User: The target is the host attachment protein from Rhodanobacteraceae.

Target sequence: MPNTWILVADAARARLFESLRRGAEPVEIACYYYPDGRSPGRHLEHGRLPRTQESNSPSRHAIEPKTSLRDKHAQRFAETLGAVVRQGRREGRYDRLVLVAPPRFLGALHDSLDEATAACIVGEVRRELMTLSPAELRAHLPR

Starting minibinder: EFTYKFEVDFYSEEEEKIFKKYKEKLKKVKSFEEAYKLFEELDEALRKLGGNVPFLFWFEYKRDRNR

The two are predicted to dock like this:
């Protein structure tokens, strides 16, 4: 009887659902909340574009875009969620994993998973479905 | 039975007082919907203080065995 975990997440919030058999309506079993410190006085001070180096050096180049504060927050949350699903796998809580997240956060989740946990992924939904009811969520899941 | 856990990274007495108030409310929560509403209220209250402290809440329902 394959248990399926469904993780619905974005960079600040996650809902974890369990489906005990194929076709069963998912039941929420956990939720996570990781706000990014959305203070009114807190700005994303990455609005100044990274400047090419103004020195006479021609090399500024391979300037990797600096990871924004928002990206660092998202990575940290993805690592936390990755640990949650890894622990569930180790405990035998599920056989199949479905990820539901916006594309950018889905990438962060993948970066945070080990190979054994990633092998449990049977479906991915690249959408923001955080507000759906379990019945509505079920309609978006792979069969 | 609902269980919960916090990881919190703040040092202001004002933030700590607000957090303690909401911690007591969370002990009485009986649904994920109530938990989400309290999390949003707490987040807003901390943001009004200018807080930039990430915190992680998770809230889990574990079914008791019958009896």
């Amino acid at each position: 009887m394959p248990n399926t975990w469904i993780l619905v997440a974005d960079a600040a919030r996650a809902r974890l659902f369990e489906s005990l058999r194929r076709g069963a309506e998912p039941v929420e079993i956990a939720c996570y909340y990781y706000p990014d410190g959305r203070s009114p006085g807190r700005h994303l001070e990455h609005g100044r574009l990274p400047r090419t180096q103004e020195s006479n050096s021609p090399s500024r180049h391979a300037i990797e875009p600096k990871t924004s504060l928002r990206d660092k927050h998202a990575q940290r949350f993805a690592e936390t969620l990755g640990a949650v699903v890894r622990q569930g796998r180790r405990e035998g809580r599920y056989d199949r994993l479905v990820l539901v997240a916006p594309p950018r956060f889905l990438g962060a989740l993948h970066d945070s998973l080990d190979e054994a946990t990633a092998a449990c992924i049977v479906g991915e939904v690249r959408r923001e479905l955080m507000t759906l009811s379990p019945a509505e969520l079920r309609a978006h899941l792979p069969r | 039975e609902f269980t919960y856990k916090f990881e919190v990274d703040f040092y202001s007495e004002e933030e700590e007082k607000i957090f303690k108030k909401y911690k007591e409310k969370l002990k009485k929560v009986k649904s994920f919907e109530e938990a989400y509403k309290l999390f949003e209220e707490l987040d807003e209250a901390l943001r009004k203080l200018g807080g930039n402290v990430p915190f992680l809440f998770w809230f889990e329902y574990k079914r008791d065995r019958n009896r």

Advisor: All the structures and binding changes discussed here are computed, not measured.

User: If we make F32P in the binder, do we lose affinity?

Advisor: Yes, predicted affinity falls. F32, in the binder's second helix, rests against target E28, I29, A30 and C31, and with proline no reliable pose emerges. Proline offers much less surface and can disturb a helix, either of which could be responsible. The starting design remains the current lead.

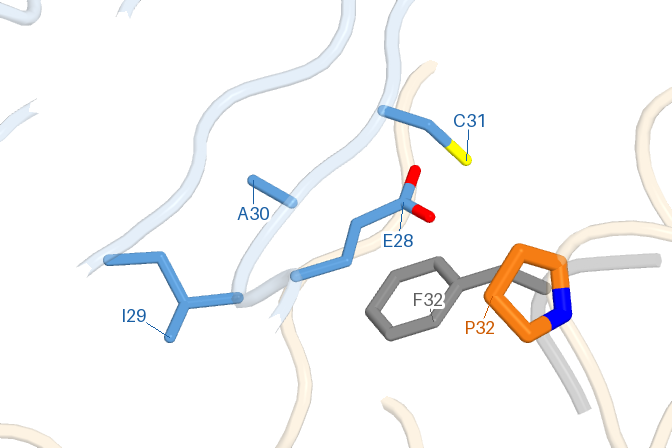
F32P beside target E28, I29, A30 and C31, with the old side chain gray, the new one orange and target residues blue. The close-ups each come from a single predicted structure, whose polar contacts are dashed; the text counts only contacts that most of the models share.

User: I'm tempted to drop E40Y from the panel. Would that mean missing a better binder?

Advisor: No, it is predicted to bind about the same. Both side chains touch target Y33 from the second helix, and tyrosine adds a hydrogen bond to target R13. The pose shifts and binder F39 reaches target C31, but these additions bring no net benefit, so E40 stays.

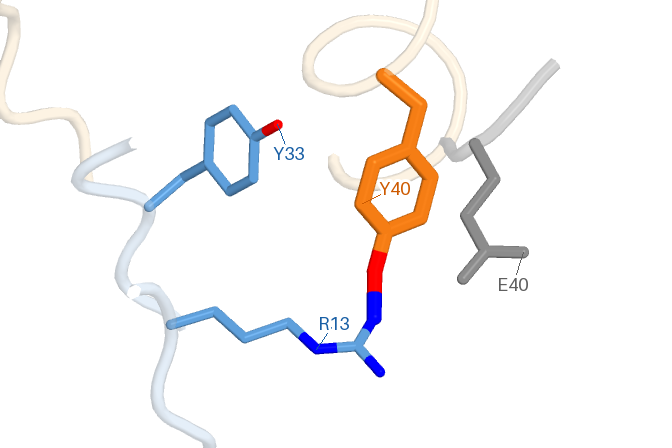
E40Y with target R13 and Y33.

User: How would you characterise the impact of D43F/N52W/L56M/F59M on the bound state?

Advisor: Its modelled stability is essentially unaltered. F43 keeps target P35 but loses Y33 and the salt bridge to R38, while loop residue 52 trades target R42 for a glancing touch on S39. In the binder's second strand, M56 and M59 preserve the old contacts. The pose shifts, separating binder R47 from the like-charged target R38, so gains and losses may cancel. The variant is not adopted.

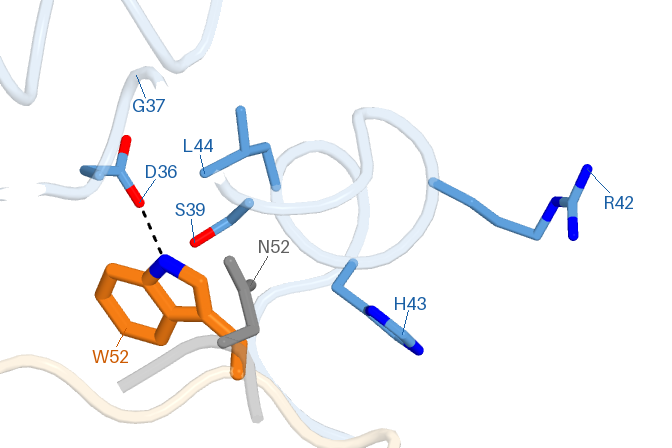
N52W near target S39, R42 and H43.

User: Does Y36M cost us affinity?

Advisor: No, predicted affinity is kept. In the second helix, Y36 lies against target R13, R15 and C31 and hydrogen-bonds to the A14 backbone. Methionine gives up R15 and that bond but adds target Y33, and in the shifted pose binder E40 forms a salt bridge with R13. It looks like an even trade, and the current lead stands.

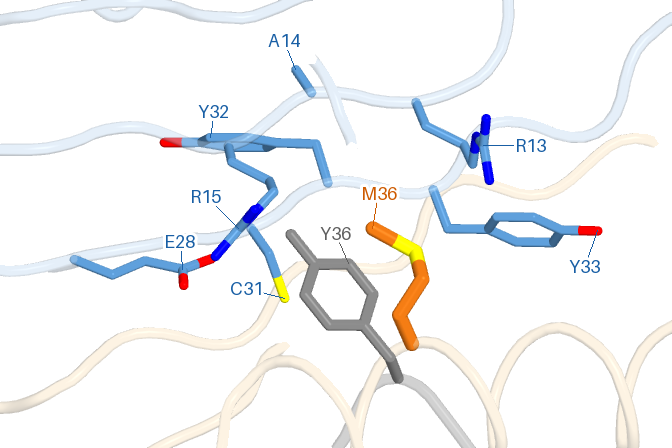
Y36M among target R13, A14, R15, C31 and Y33.

User: Would dropping Y36M/R47E/P54Q/F57V mean missing a better binder?

Advisor: Yes, keep it; it is predicted to bind better and becomes the current lead. M36 and the E40 salt bridge behave as before. R47E removes a positive charge near target R38, Q54 in the loop brushes target Y34, H73 and R76, and V57 retains the backbone bond to target Y33. Since Y36M alone is neutral, the other edits presumably matter. Charge relief is plausible, but no variant isolates it.

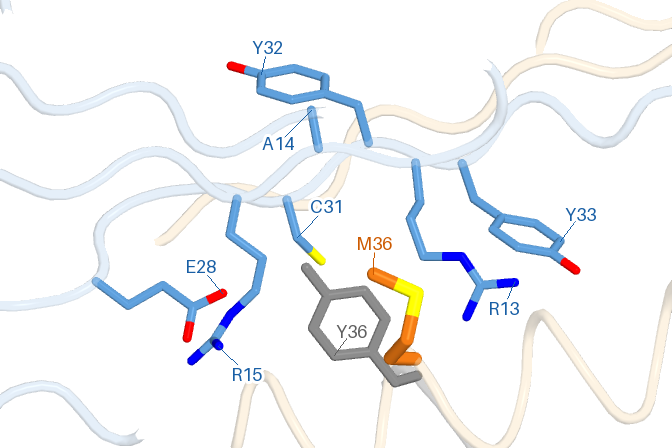
Y36M with target R13, C31 and Y33.

User: What does G51S do to the bound state?

Advisor: The modelled bound state is stabilised, and S51 joins the current lead. Glycine at this loop position has no lasting target contact, whereas serine grazes target R38 as the pose shifts. So light a touch explains little. Serine may help by limiting the loop's flexibility.

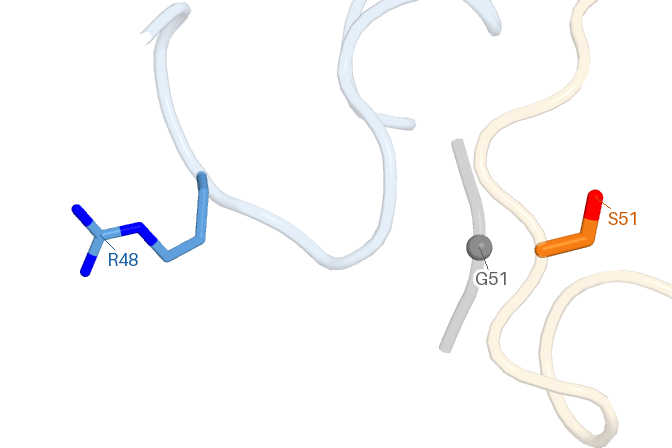
G51S with target R48.

User: If we make F39L/S51R/F55L/V57I, do we lose affinity?

Advisor: Yes, predicted affinity falls sharply, so the current lead holds. L55 and I57 both lose side-chain contact with target Y33. R51 reaches target P35 but brings a positive charge near R38, and the shifted pose breaks the salt bridge between binder R63 and target E18. New hydrogen bonds, including those from binder L39 and D43 to Y33, apparently cannot compensate. No single edit can be blamed.

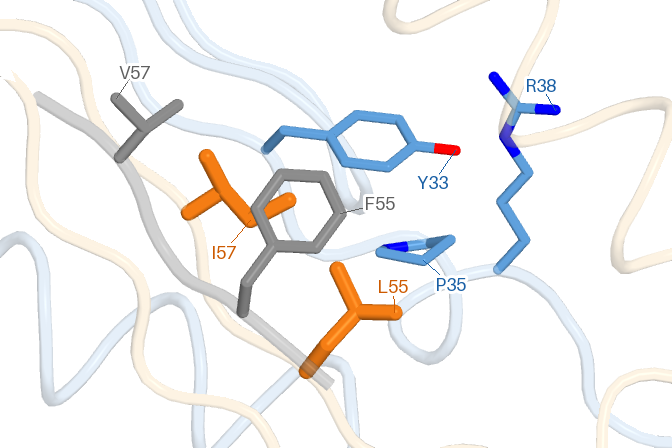
F55L/V57I near target Y33, P35 and R38.

User: Would I overlook a better binder by skipping F10D?

Advisor: No, expected binding is about the same. Neither residue at this binder loop position contacts the target consistently, which may be why such a different side chain is tolerated. Binder F59 loses its side-chain contact with target C31 at no evident cost. F10 stays.

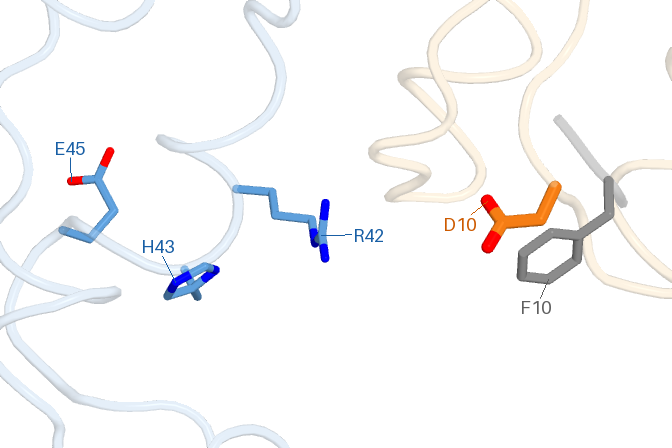
F10D with target R42, H43 and E45.

User: How does N52Y affect the bound state?

Advisor: It is predicted to stabilise it, and Y52 enters the current lead. Asparagine skims target R38 and G41, while tyrosine skims R38, P40 and H43. The larger ring may cover this target loop better, though the contacts are too light to settle the reason.

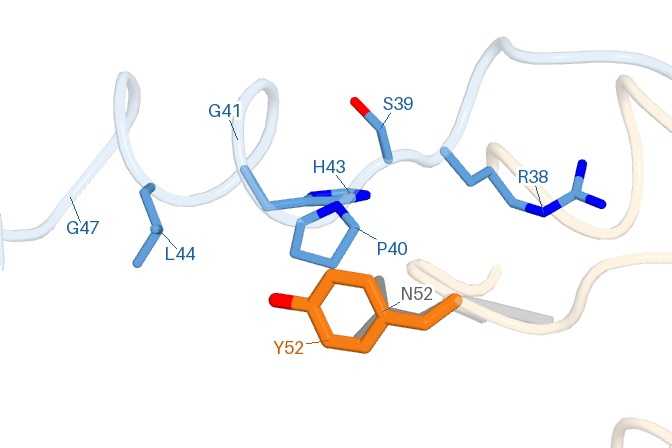
N52Y beside target R38, P40, G41 and H43.

User: Do we lose affinity with F32W/E40A/D43L/F59M?

Advisor: Yes, the predicted loss is large, and the variant is set aside. It has no trustworthy pose, so only the old contacts can guide us. E40A and D43L remove the acids that pair with target R13 and R38, while F32W and F59M alter two rings touching target C31. Losing both salt bridges could be costly, as could fitting in a bulkier tryptophan.

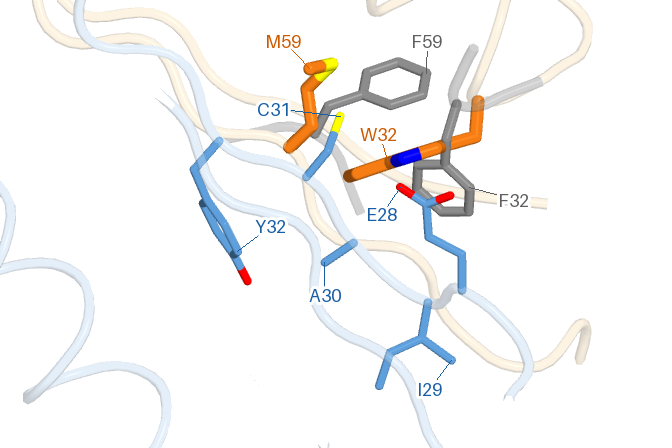
F32W/F59M laid onto the earlier design's pose, near target E28 through Y32.

User: If V57W comes off the panel, do we miss a better binder?

Advisor: No, drop it; predicted binding declines steeply. The backbone bond to target Y33 survives, but binder W58 loses target T80 and binder F59 loses its side-chain contact with C31. Phenylalanine occupies this position in the starting design, so a ring can fit. Tryptophan may simply be too large, unsettling its strand neighbours.

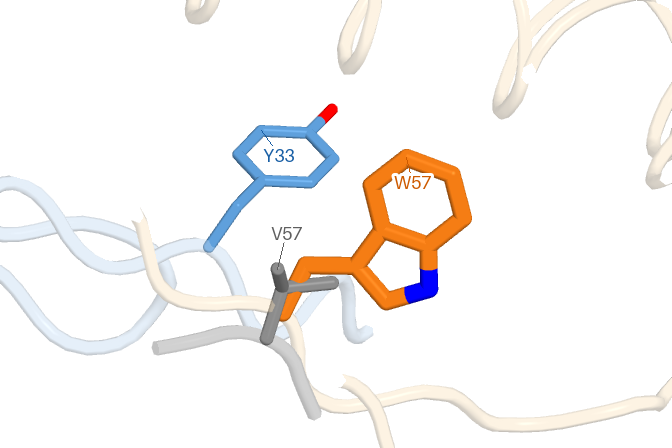
V57W beside target Y33.

User: How would you describe the bound state with F32K/D43N/E47L/F55L?

Advisor: It is strongly destabilised in the prediction, with no dependable pose, and the current lead is unchanged. In that lead, binder D43 and E47 form salt bridges with target R38 and R42, F32 covers target E28 through C31, and F55 sits on target Y33 and P35. The edits remove two acids and two rings together, so their separate costs are unknown.

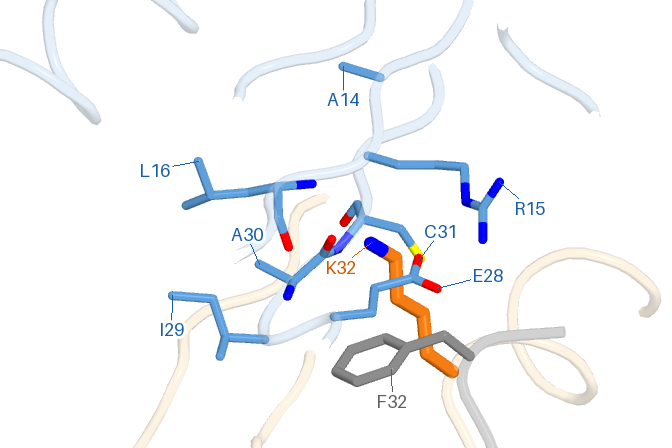
F32K laid onto the earlier design's pose, near target E28, I29, A30 and C31.

User: If we make F39A, does affinity suffer?

Advisor: Yes, computed affinity drops a long way, so F39 stays. Alanine still touches target Y33 from the second helix, but binder M36 loses target R13 and binder E60 loses target A30, while binder Y52 gains target P40. I infer that the phenyl ring fills space that supports the surrounding interface, which a methyl group cannot do.

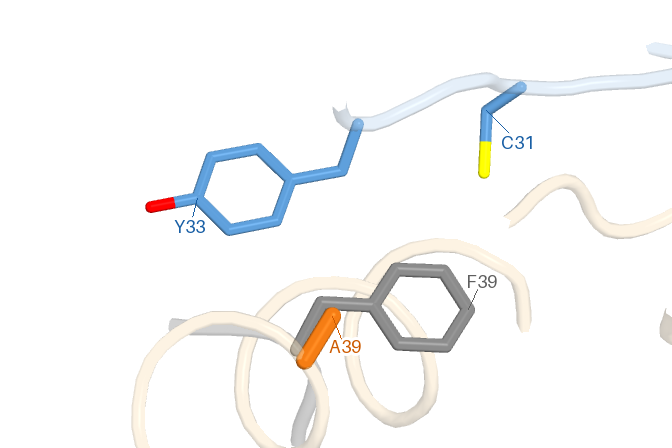
F39A with target C31 and Y33.

User: I'm tempted to leave out E13P/E24R/D43G/W58S. Would I miss a better binder?

Advisor: No, predicted binding declines, and none of it is carried forward. Positions 13 and 24, in the binder's first helix, have no regular target contact. G43 loses target P35 and the R38 salt bridge, and S58 keeps target Y32 but loses T80. Binder V53 also loses its backbone bond to R38. A weaker hold on that arginine could matter, as could putting proline and glycine into helices.

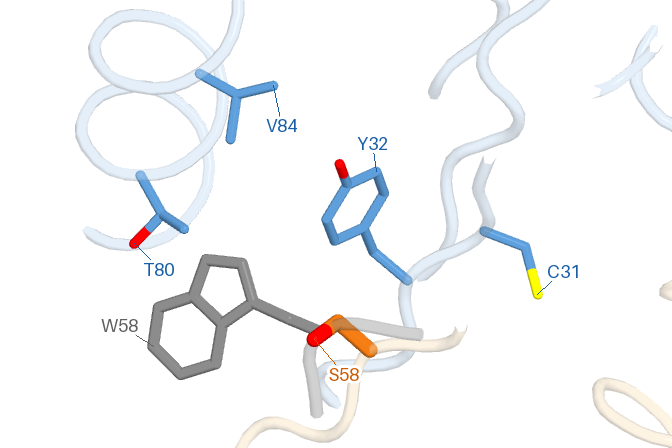
W58S near target C31, Y32, T80 and V84.

User: What is the impact of W58S/F59M on the bound state?

Advisor: The computed bound state is stabilised, making this the current lead. S58 again keeps target Y32 and gives up T80. M59 holds the backbone bond to target C31 but loses the side-chain contact, while binder F39 now reaches C31. Smaller strand residues may let the helix settle closer. Both edits also occur in variants that bring no gain, and neither appears alone, so the credit belongs to the pair.

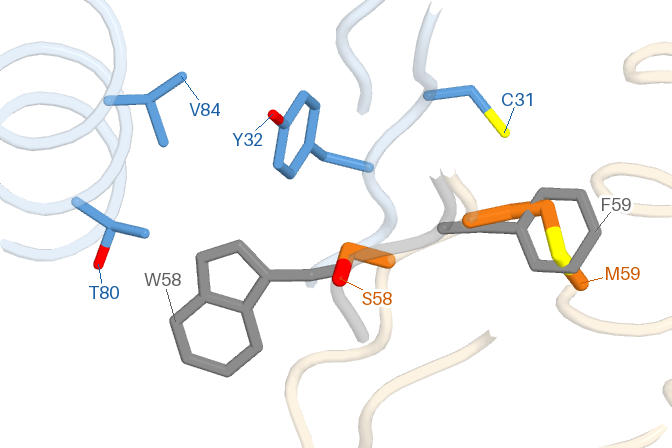
W58S/F59M near target C31, Y32, T80 and V84.

User: Would F32R/Y52Q/F55V/V57T lower affinity?

Advisor: Yes, predicted affinity falls heavily, no convincing pose is found, and the current lead stays. The edits remove three rings: F32 on target E28 through C31, Y52 on target R38 and S39, and F55 on target Y33 and P35. Threonine also adds polarity where V57 meets Y33. The combined loss of nonpolar surface is a likely cause.

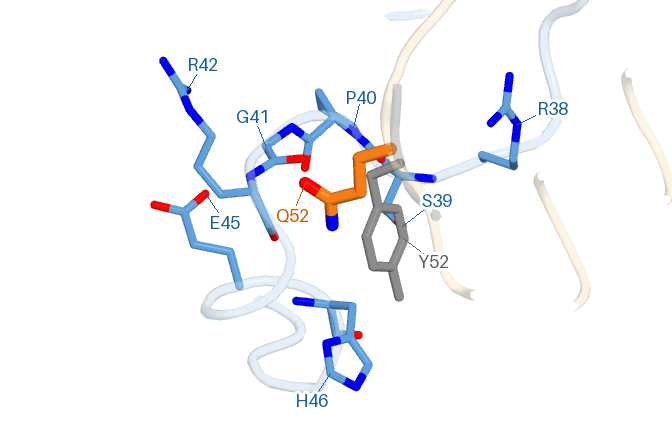
Y52Q laid onto the earlier design's pose, near target R38, S39 and P40.

User: Would omitting F32P on this lead mean missing a better binder?

Advisor: No, drop it; expected binding declines. This time there is a pose, in which proline keeps target E28 and C31 but loses I29 and A30. Binder M59, E60 and Y61 pick up contacts along that stretch without making up the difference. Both backgrounds suggest that phenylalanine suits this patch better.

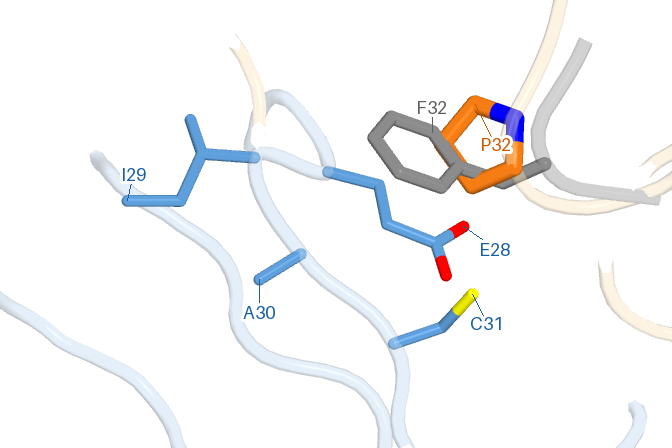
F32P against target E28, I29, A30 and C31.

User: And how does F39A affect the bound state on this lead?

Advisor: The model shows it greatly destabilised, so F39 is retained. The ring here spans target C31 and Y33, whereas alanine reaches only Y33, and binder D43 loses its own contact with Y33. The neighbours affected differ from before, but both results point to a need for bulk at this position.

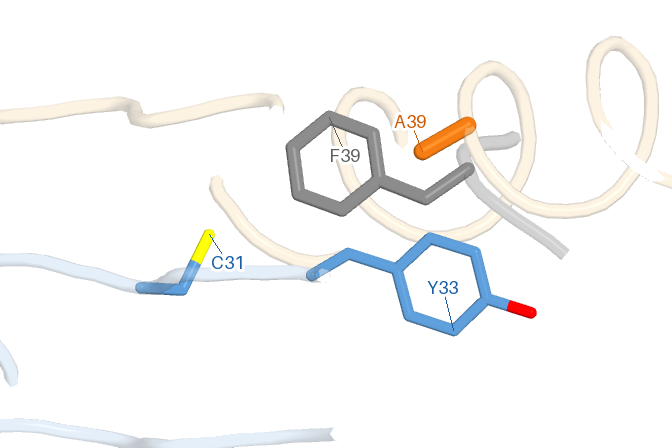
F39A beside target C31 and Y33.

User: If we make Y52H/F55I, do we lose affinity?

Advisor: Yes, predicted affinity falls, and the current lead stands. H52 leaves target R38 and S39 and only grazes H46. I55 keeps target P35 but loses Y33, and binder F39 loses target C31. A new salt bridge from binder R63 to target E18 does not rescue it. Either replaced ring could account for the decline.

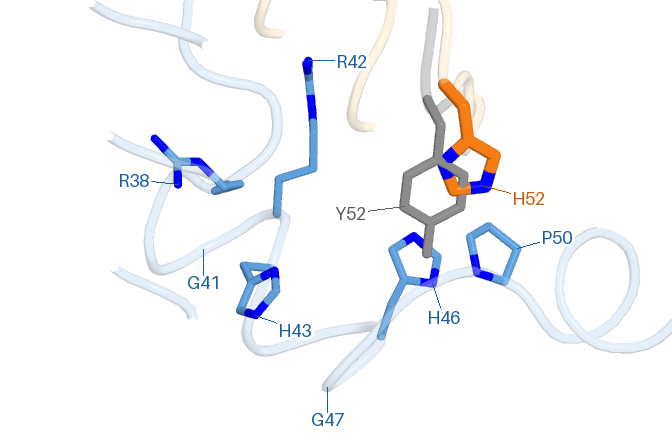
Y52H near target R38, H43 and H46.

User: Which design is best overall, and what does this target want from a binder?

Advisor: The best carries Y36M/R47E/G51S/N52Y/P54Q/F57V/W58S/F59M. It is predicted to bind far better than the start, with a confidently modelled interface.

Final sequence: EFTYKFEVDFYSEEEEKIFKKYKEKLKKVKSFEEAMKLFEELDEALEKLGSYVQFLVSMEYKRDRNR

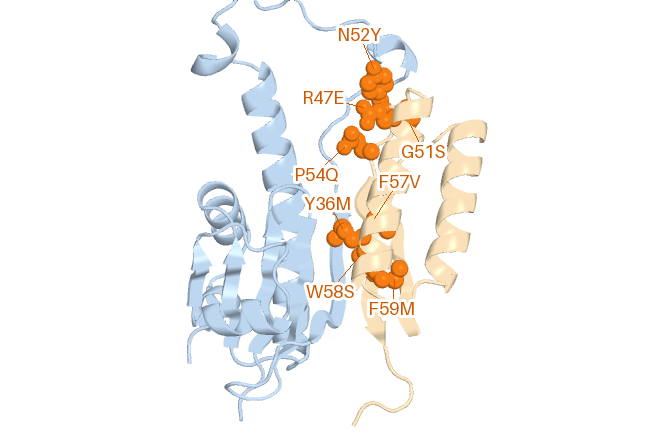
The whole final complex, with the target pale blue, the binder pale orange and side chains that differ from the start as orange spheres.

The predictions favor a binder strand that pairs with the target's backbone, joining binder V57, M59 and Y61 to target Y33, C31 and I29. Valine suits 57, and serine with methionine suits 58 and 59. Binder L56 supplies nonpolar contact with target Y34, F77 and T80.

From the helix, they favor phenylalanine at 32, over target E28 through C31, and at 39, over C31 and Y33. Position 36 accepts methionine or tyrosine. Binder F55 on target Y33 and P35 also seems worth keeping, though it is only ever changed alongside other edits.

Near the target's arginines, the predictions lean toward acids at binder positions 40, 43 and 47, although 40 tolerates tyrosine and the other two are never isolated. In the loop they favor serine at 51 and tyrosine at 52, both of which end up engaging target R38.

They argue against proline at 32, alanine at 39 and tryptophan at 57, and more tentatively against positive charge near target R38 or removing several interface rings and acids at once.